# Designing a nanobody against a CopG family regulator

The target is a bacterial CopG family transcriptional regulator.

Target sequence: MREPKVTVKIPRPLYRKIQQVVEDSGFNSPTDFIVYVLRDLMGEADEEKKPEFTQDELDDVKRKLKNLGYL

Starting nanobody, numbered sequentially: QVQLVESGGGLVQAGDSLRLACAASGIPFLVNAMGWFRQAPGKEREYIARIKLITGNTYYADSVKGRYTISRDNAKNTAYLQMNSLKPEDTANYYCAAAELLSGYTRVPDYDYWGQGTQVTVSS

Predicted starting complex, target first:
């Protein structure tokens, strides 16, 4: 039996910034990006990770995330 | 700004234990891990261990697994490296480092912030 997914709510302005980061980034959706970031924060990606992204792609996403902190 | 200051290095004899500390200040939200590297004379800087800041999960290079333990004191914003059963080949300059999220966490370019290092010398 698969565990059901849960729904969380996030502010629309934050979601729009996530959409901008995901656009042209190699992520398939804002949901995939959010899950990837949470797995990275929680450490799960380190155990069975497959390289999904190059260092250049991750560096670009990191740069975009820094910009989300507002100028 | 992030500042990392290592301490606890020194001269010890083979078989001894030593505990390094890395006091961190200015850690931004984007930093996800703290780690330790070492560099012996004439060698490249070598990954040793890391600890994830949110979960406390720890990871070790094969060369030190079973002998070294990384830990963190959240209240002091300090990471520690406990080194046991030290050998002369453990002699190196030991560096504390911190990495932003979405990194590989095992290579020098994965780490964005670095301390100045603390020397550990293990005599026979």
């Amino acid at each position: 039996m698969r565990e059901p997914k849960v729904t969380v709510k996030i502010p629309r302005p934050l979601y729009r910034k996530i959409q901008q980061v995901v656009e042209d980034s190699g992520f398939n959706s804002p949901t995939d990006f959010i899950v990837y970031v949470l797995r990275d924060l929680m450490g799960e990606a380190d155990e069975e990770k497959k390289p999904e992204f190059t260092q250049d792609e991750l560096d670009d996403v990191k740069r975009k995330l820094k910009n989300l902190g507002y100028l | 700004q992030v500042q990392l200051v290592e301490s606890g290095g020194g001269l010890v004899q083979a078989g001894d234990s030593l505990r390094l500390a890395c006091a961190a200040s200015g850690i931004p939200f984007l930093v996800n891990a703290m780690g330790w590297f070492r560099q012996a004379p004439g060698k490249e800087r070598e990954y040793i261990a890391r600890i994830k800041l949110i979960t406390g999960n720890t990871y070790y290079a094969d060369s030190v697994k079973g002998r070294y333990t990384i830990s963190r004191d959240n209240a002091k914003n300090t990471a520690y490296l406990q080194m046991n059963s030290l050998k002369p080949e453990d002699t190196a300059n030991y560096y504390c480092a911190a990495a932003e999220l979405l990194s590989g966490y095992t290579r020098v370019p994965d780490y964005d912030y670095w301390g100045q290092g603390t020397q550990v010398t293990v005599s026979s």

All structures and binding effects described here are predicted by computation, not measured in a laboratory.

## Step 1

What happens when the nanobody takes Leu30Lys, Ile54Pro, Tyr59Ile and Glu100Ile?

Prediction: Computed binding goes down, and the variant has no reliable pose. In the parent sequence, Glu100 forms a salt bridge with target Lys66, Ile54 rests against target Leu41, and Tyr59 hydrogen-bonds to the backbone of target Gly43. Losing the charge may hurt, as may constraining CDR2 with proline.

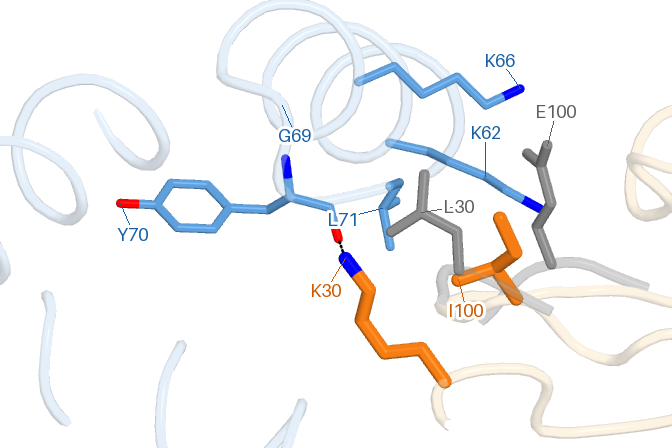
Glu100Ile and Leu30Lys with target Lys62, Lys66 and Leu71; old side chains are gray, new ones orange and target residues blue. These views use one predicted model apiece and draw its polar contacts as dashes; a bond that most other predictions lack is treated as absent in the text.

## Step 2

How does the starting design respond to Asn32Asp, Glu100His, Ser103Asn and Asp110Ser?

Prediction: The set is predicted to be deleterious. Binder Asn32 originally hydrogen-bonds to both the side chain and backbone of target Asp40. The new contacts are uncertain, but aspartate lacks the amide donor and could repel that acid.

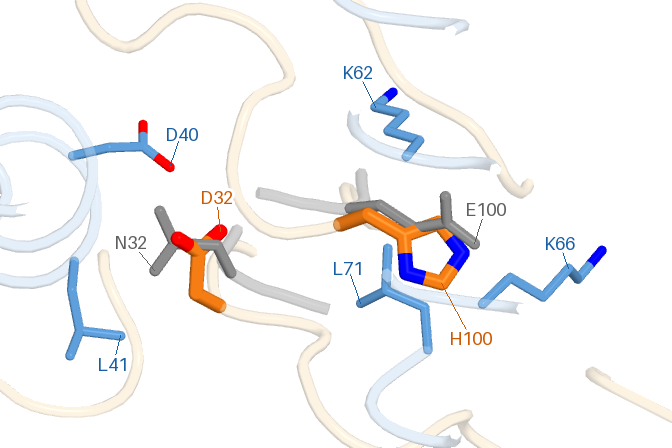
Asn32Asp and Glu100His with target Asp40, Leu41, Lys62 and Lys66.

## Step 3

What if Asn32Asp comes with Leu30Val, Ile54Val and Ser103His?

Prediction: Predicted affinity decreases, with no dependable pose. The likely repulsion from target Asp40 recurs, and a bulky ring replaces the Ser103 hydroxyl that bonds to target Lys62. These effects cannot be separated.

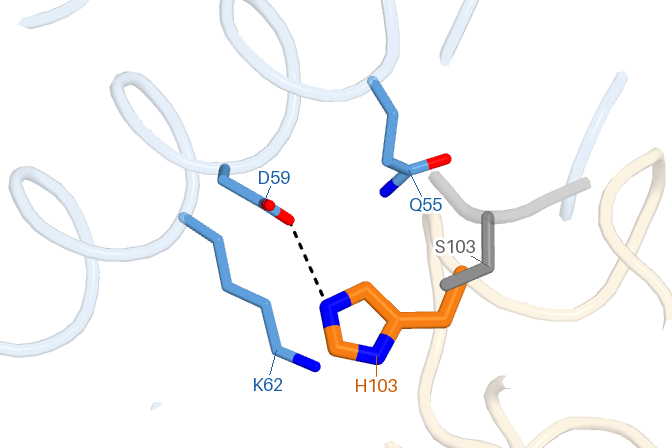
Ser103His with target Gln55, Asp59 and Lys62.

## Step 4

What should we expect from Asn57Gln, Tyr59His, Leu101Glu and Ser103Thr?

Prediction: Predicted binding is reduced. Binder Leu101 in CDR3 lies against target Leu41, a hydrophobic neighbor that probably suits a carboxylate poorly, although the variant cannot be placed with confidence.

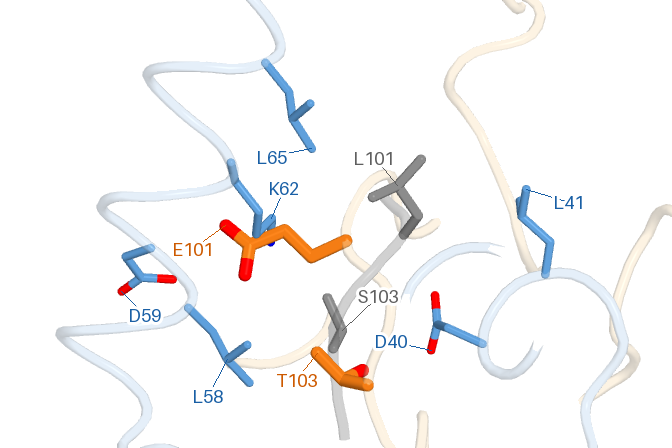
Leu101Glu and Ser103Thr, overlaid on the parent's pose, with target Asp40, Leu41 and Lys62.

## Step 5

How does CDR3 fare with Leu101Ala, Leu102Phe and Ser103Tyr?

Prediction: These mutations are expected to reduce affinity, so the starting design remains the parent sequence. Its Leu102 nestles among target Tyr36, Val37, Asp40 and Lys62. No clear pose emerges; two aromatic rings may crowd the site, while alanine offers target Leu41 less surface.

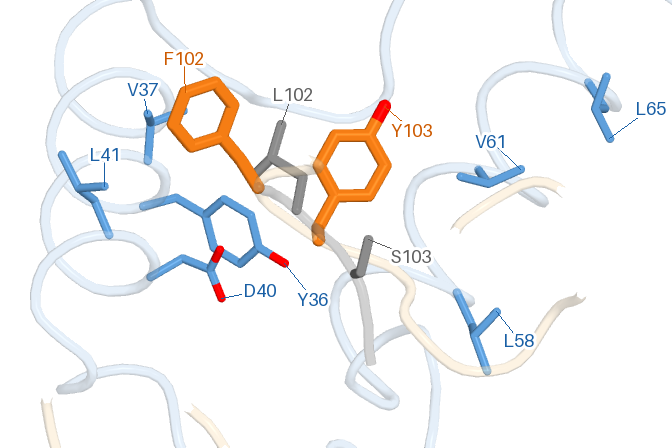
Leu102Phe and Ser103Tyr with target Tyr36, Val37, Asp40 and Leu58.

## Step 6

Which way do Thr55Ser, Asn57Arg, Tyr59Phe and Gly104Asn move binding?

Prediction: Computed binding goes up sharply, and all four mutations enter the parent sequence.

In CDR2, Asn57 only grazes target Met42 and Gly43, whereas the longer, positive Arg57 lies against Gly43 and forms a salt bridge with target Glu47. Phe59 gives up tyrosine's hydrogen bond to the target Gly43 backbone and packs against target Asp46 and Glu47. Ser55 keeps the contact with target Met42 and adds a hydrogen bond to its backbone. In CDR3, Asn104 bonds to target Gln55 through both backbone and side chain, where glycine has no steady partner.

Elsewhere, binder Lys52 gains a salt bridge with target Asp40, and it and binder Tyr105 now touch target Asp46, while binder Leu102 stops packing against Asp40. A better match to this acidic stretch plausibly explains the gain, but no single mutation can claim it.

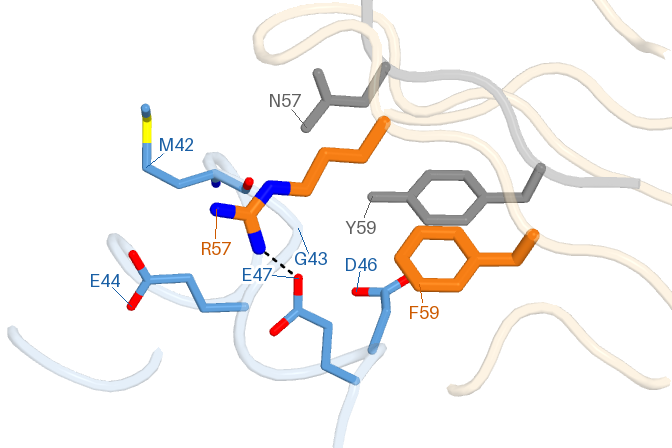
Asn57Arg and Tyr59Phe with target Met42, Gly43, Asp46 and Glu47.

## Step 7

What do Pro28Asn, Leu30His and Pro109Gly do to this new parent sequence?

Prediction: Predicted affinity decreases. His30 keeps leucine's contact with target Leu71 and adds a hydrogen bond to the target Tyr70 backbone, while binder positions 28 and 109 have no steady contacts before or after. The contacts do not explain the loss; removing two prolines may loosen the loops.

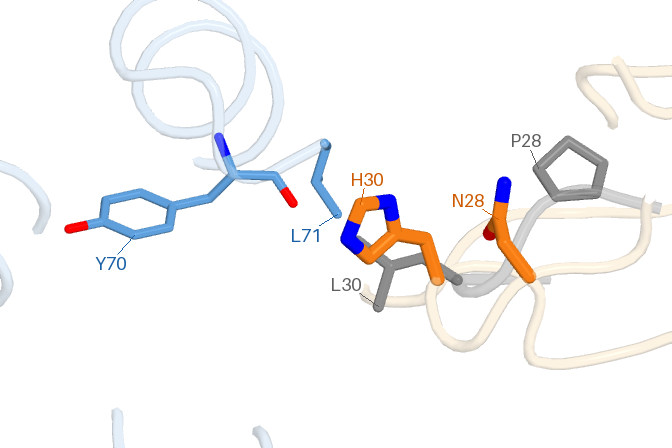
Leu30His and Pro28Asn with target Tyr70 and Leu71.

## Step 8

And if Pro28Asn and Leu30His come with Arg107Lys instead?

Prediction: Predicted binding is greatly reduced, and the pose becomes uncertain. Binder Arg107 lies against target Gln55 in the parent, but lysine preserves its charge, and the known contacts do not account for so large a drop.

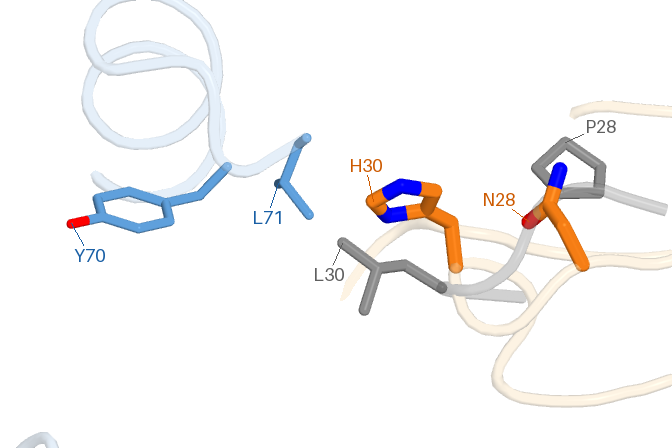
Leu30His and Pro28Asn, overlaid on the parent's pose, with target Tyr70 and Leu71.

## Step 9

What follows from Ile54Lys, Ser103Val and Tyr105Trp?

Prediction: The combination is predicted to be strongly deleterious, with no trustworthy pose. It removes the hydroxyls through which Ser103 bonds to target Lys62 and Tyr105 to target Asp40. It also puts a charge where Ile54 meets target Leu41. Any of these could contribute.

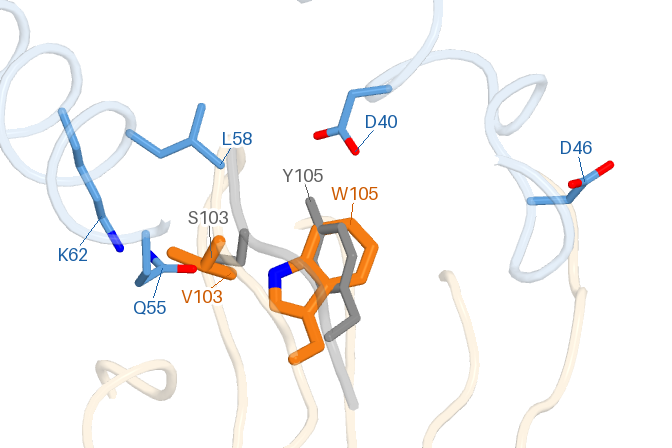
Tyr105Trp and Ser103Val with target Asp40, Asp46 and Lys62.

## Step 10

How would you judge Lys52Tyr, Leu101Tyr and Leu102Met?

Prediction: Computed binding goes down steeply. Binder Lys52 forms salt bridges with target Asp40 and Asp46, which neutral tyrosine cannot replace. Leu102's fit against target Phe33, Tyr36 and Val37 may also suffer, though the new contacts are unresolved.

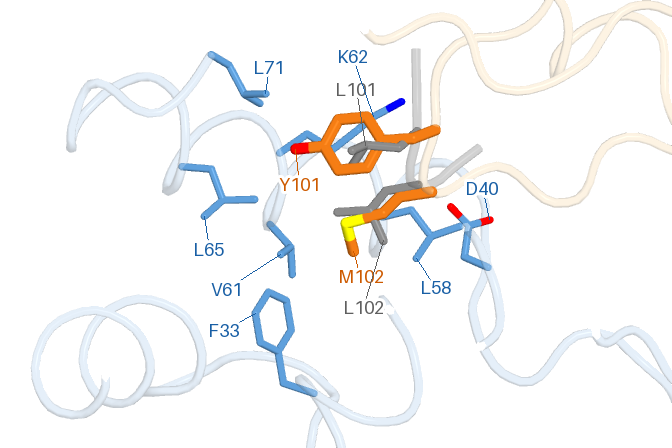
Leu102Met and Leu101Tyr with target Phe33, Asp40, Lys62 and Leu65.

## Step 11

What if Phe59Tyr and Asn104Gly restore two starting residues, alongside Leu102Gly?

Prediction: This is expected to reduce affinity greatly, and no reliable pose results. The glycines remove Leu102's hydrophobic side chain and the Asn104 amide that bonds to target Gln55, probably leaving CDR3 less anchored and more flexible.

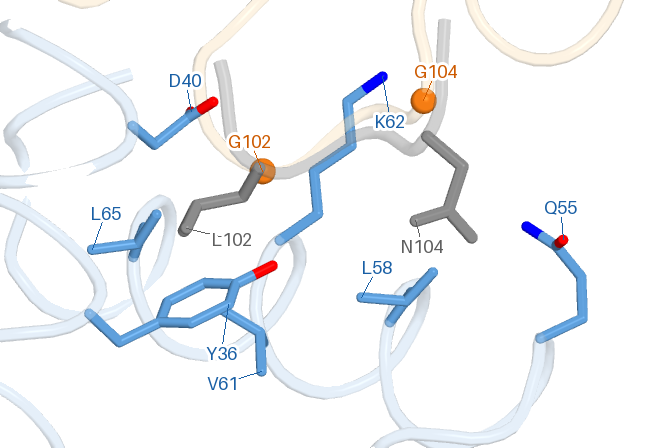
Leu102Gly and Asn104Gly with target Tyr36, Asp40, Gln55 and Lys62.

## Step 12

Where do Lys52Pro, Leu102Phe and Asp110Tyr lead?

Prediction: Predicted affinity decreases sharply, leaving the pose in doubt. Binder Asp110 only brushes target Gln55, so likelier causes are the loss of Lys52's salt bridges and a poorly fitting ring in place of Leu102.

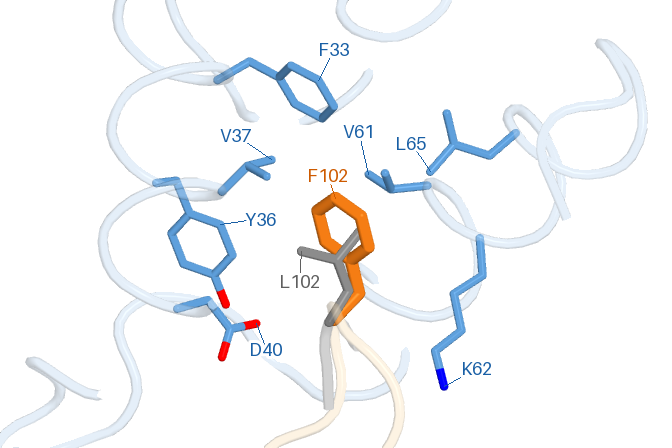
Leu102Phe with target Phe33, Tyr36, Val37 and Lys62.

## Step 13

What is the effect of Leu30Ile, Ile54Ser and Tyr105Phe?

Prediction: Predicted binding is much reduced. The variant has no convincing placement, but phenylalanine cannot make Tyr105's hydrogen bond to target Asp40, and serine probably covers target Leu41 less well than Ile54.

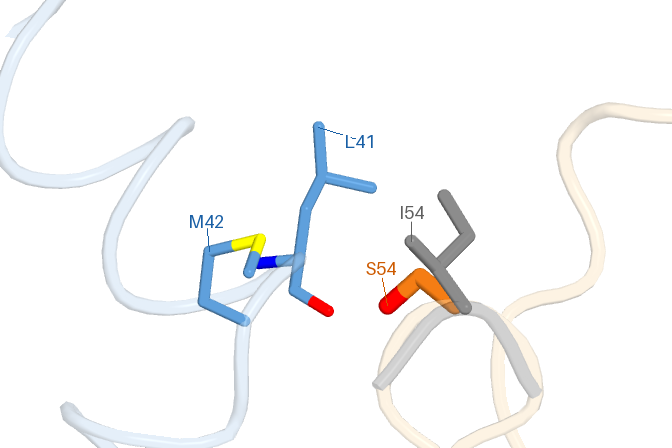
Ile54Ser, overlaid on the parent's pose, with target Leu41 and Met42.

## Step 14

How do Leu30His and Arg107Lys behave together with Phe29Ser?

Prediction: The set is predicted to be beneficial, and the variant becomes the parent sequence. His30 retains the contact with target Leu71, Lys107 loses arginine's contact with target Gln55, and position 29 has no steady partner either way. Binder Glu100 gains a salt bridge with target Lys62, and Asn104 trades its side-chain bond to target Gln55 for one to the target Phe53 backbone.

Step 8 differs only in carrying Pro28Asn instead of Phe29Ser. Keeping Pro28, introducing Ser29, or both therefore seems to matter, perhaps through the shape of CDR1.

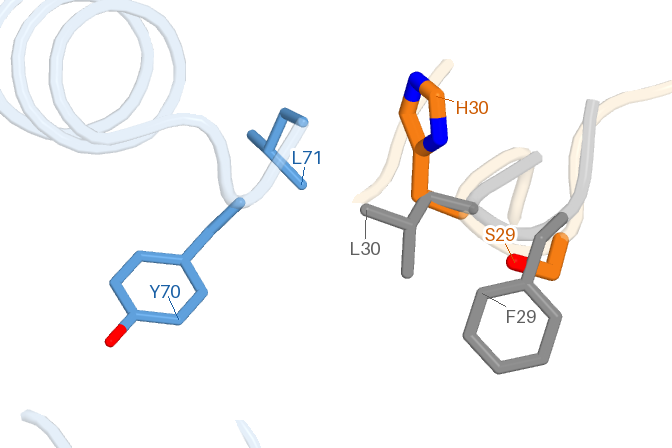
Leu30His and Phe29Ser with target Tyr70 and Leu71.

## Step 15

What comes of adding Leu101Ile, Leu102Asp, Ser103Tyr and Tyr105Trp?

Prediction: Computed binding goes far down, without a credible pose. Asp102 would bring a charge to the target's hydrophobic Phe33, Tyr36 and Val37, close to its acidic Asp40. The hydrogen bonds from binder Ser103 and Tyr105 are also at risk.

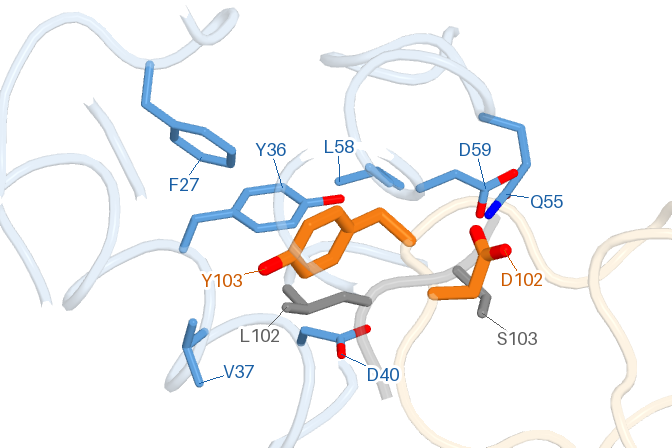
Leu102Asp and Ser103Tyr, overlaid on the parent's pose, with target Tyr36, Val37 and Asp40.

## Step 16

What about Lys52His, Leu101Glu and Leu102Tyr?

Prediction: These mutations are expected to reduce affinity severely. Their contacts are uncertain, but mostly neutral histidine is probably a poor partner for target Asp40 and Asp46. Glutamate would face target Leu41, and tyrosine may overfill the space Leu102 occupies.

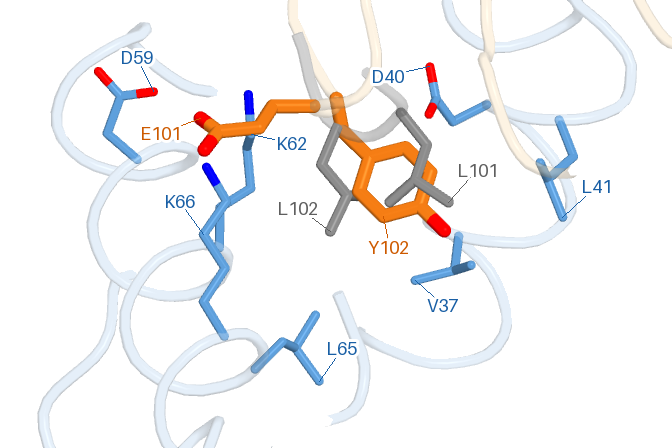
Leu102Tyr and Leu101Glu, overlaid on the parent's pose, with target Val37, Asp40, Leu41 and Lys62.

## What this target wants

The best design comes from step 14 and carries Phe29Ser, Leu30His, Thr55Ser, Asn57Arg, Tyr59Phe, Gly104Asn and Arg107Lys. Its predicted binding is greatly improved over the start, with moderate confidence in the modelled interface.

Final sequence: QVQLVESGGGLVQAGDSLRLACAASGIPSHVNAMGWFRQAPGKEREYIARIKLISGRTFYADSVKGRYTISRDNAKNTAYLQMNSLKPEDTANYYCAAAELLSNYTKVPDYDYWGQGTQVTVSS

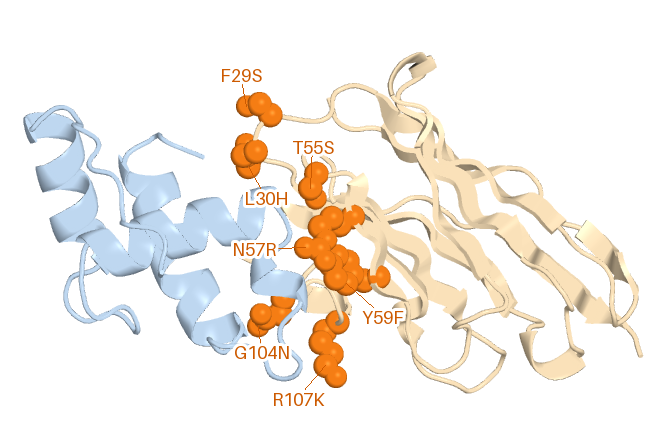
The whole final complex, with the target pale blue, the binder pale orange and side chains that differ from the start as orange spheres.

The predictions favor hydrogen-bond donors and positive charges around the target's acids: binder Asn32, Lys52 and Tyr105 at Asp40, binder Arg50 and Lys52 at Asp46, and binder Arg57 at Glu47, with Phe59 packed alongside. The target's basic Lys62 and Lys66 pair with binder Glu100, and the small hydroxyl side chain of binder Ser103 also bonds to Lys62.

They also favor aliphatic side chains on hydrophobic surfaces: Leu102 against target Phe33, Tyr36 and Val37, and Ile54 and Leu101 against target Leu41. The binder's polar Ser55 and Asn104 add bonds to the target backbone.

Because mutations always come in groups, each caution is an inference. The predictions disfavor acids at binder positions 32, 101 and 102, and every variant that replaces Pro28, Lys52, Ile54, Glu100, Leu102, Ser103 or Tyr105 has lower computed binding. They favor keeping those residues and building complementary contacts around them.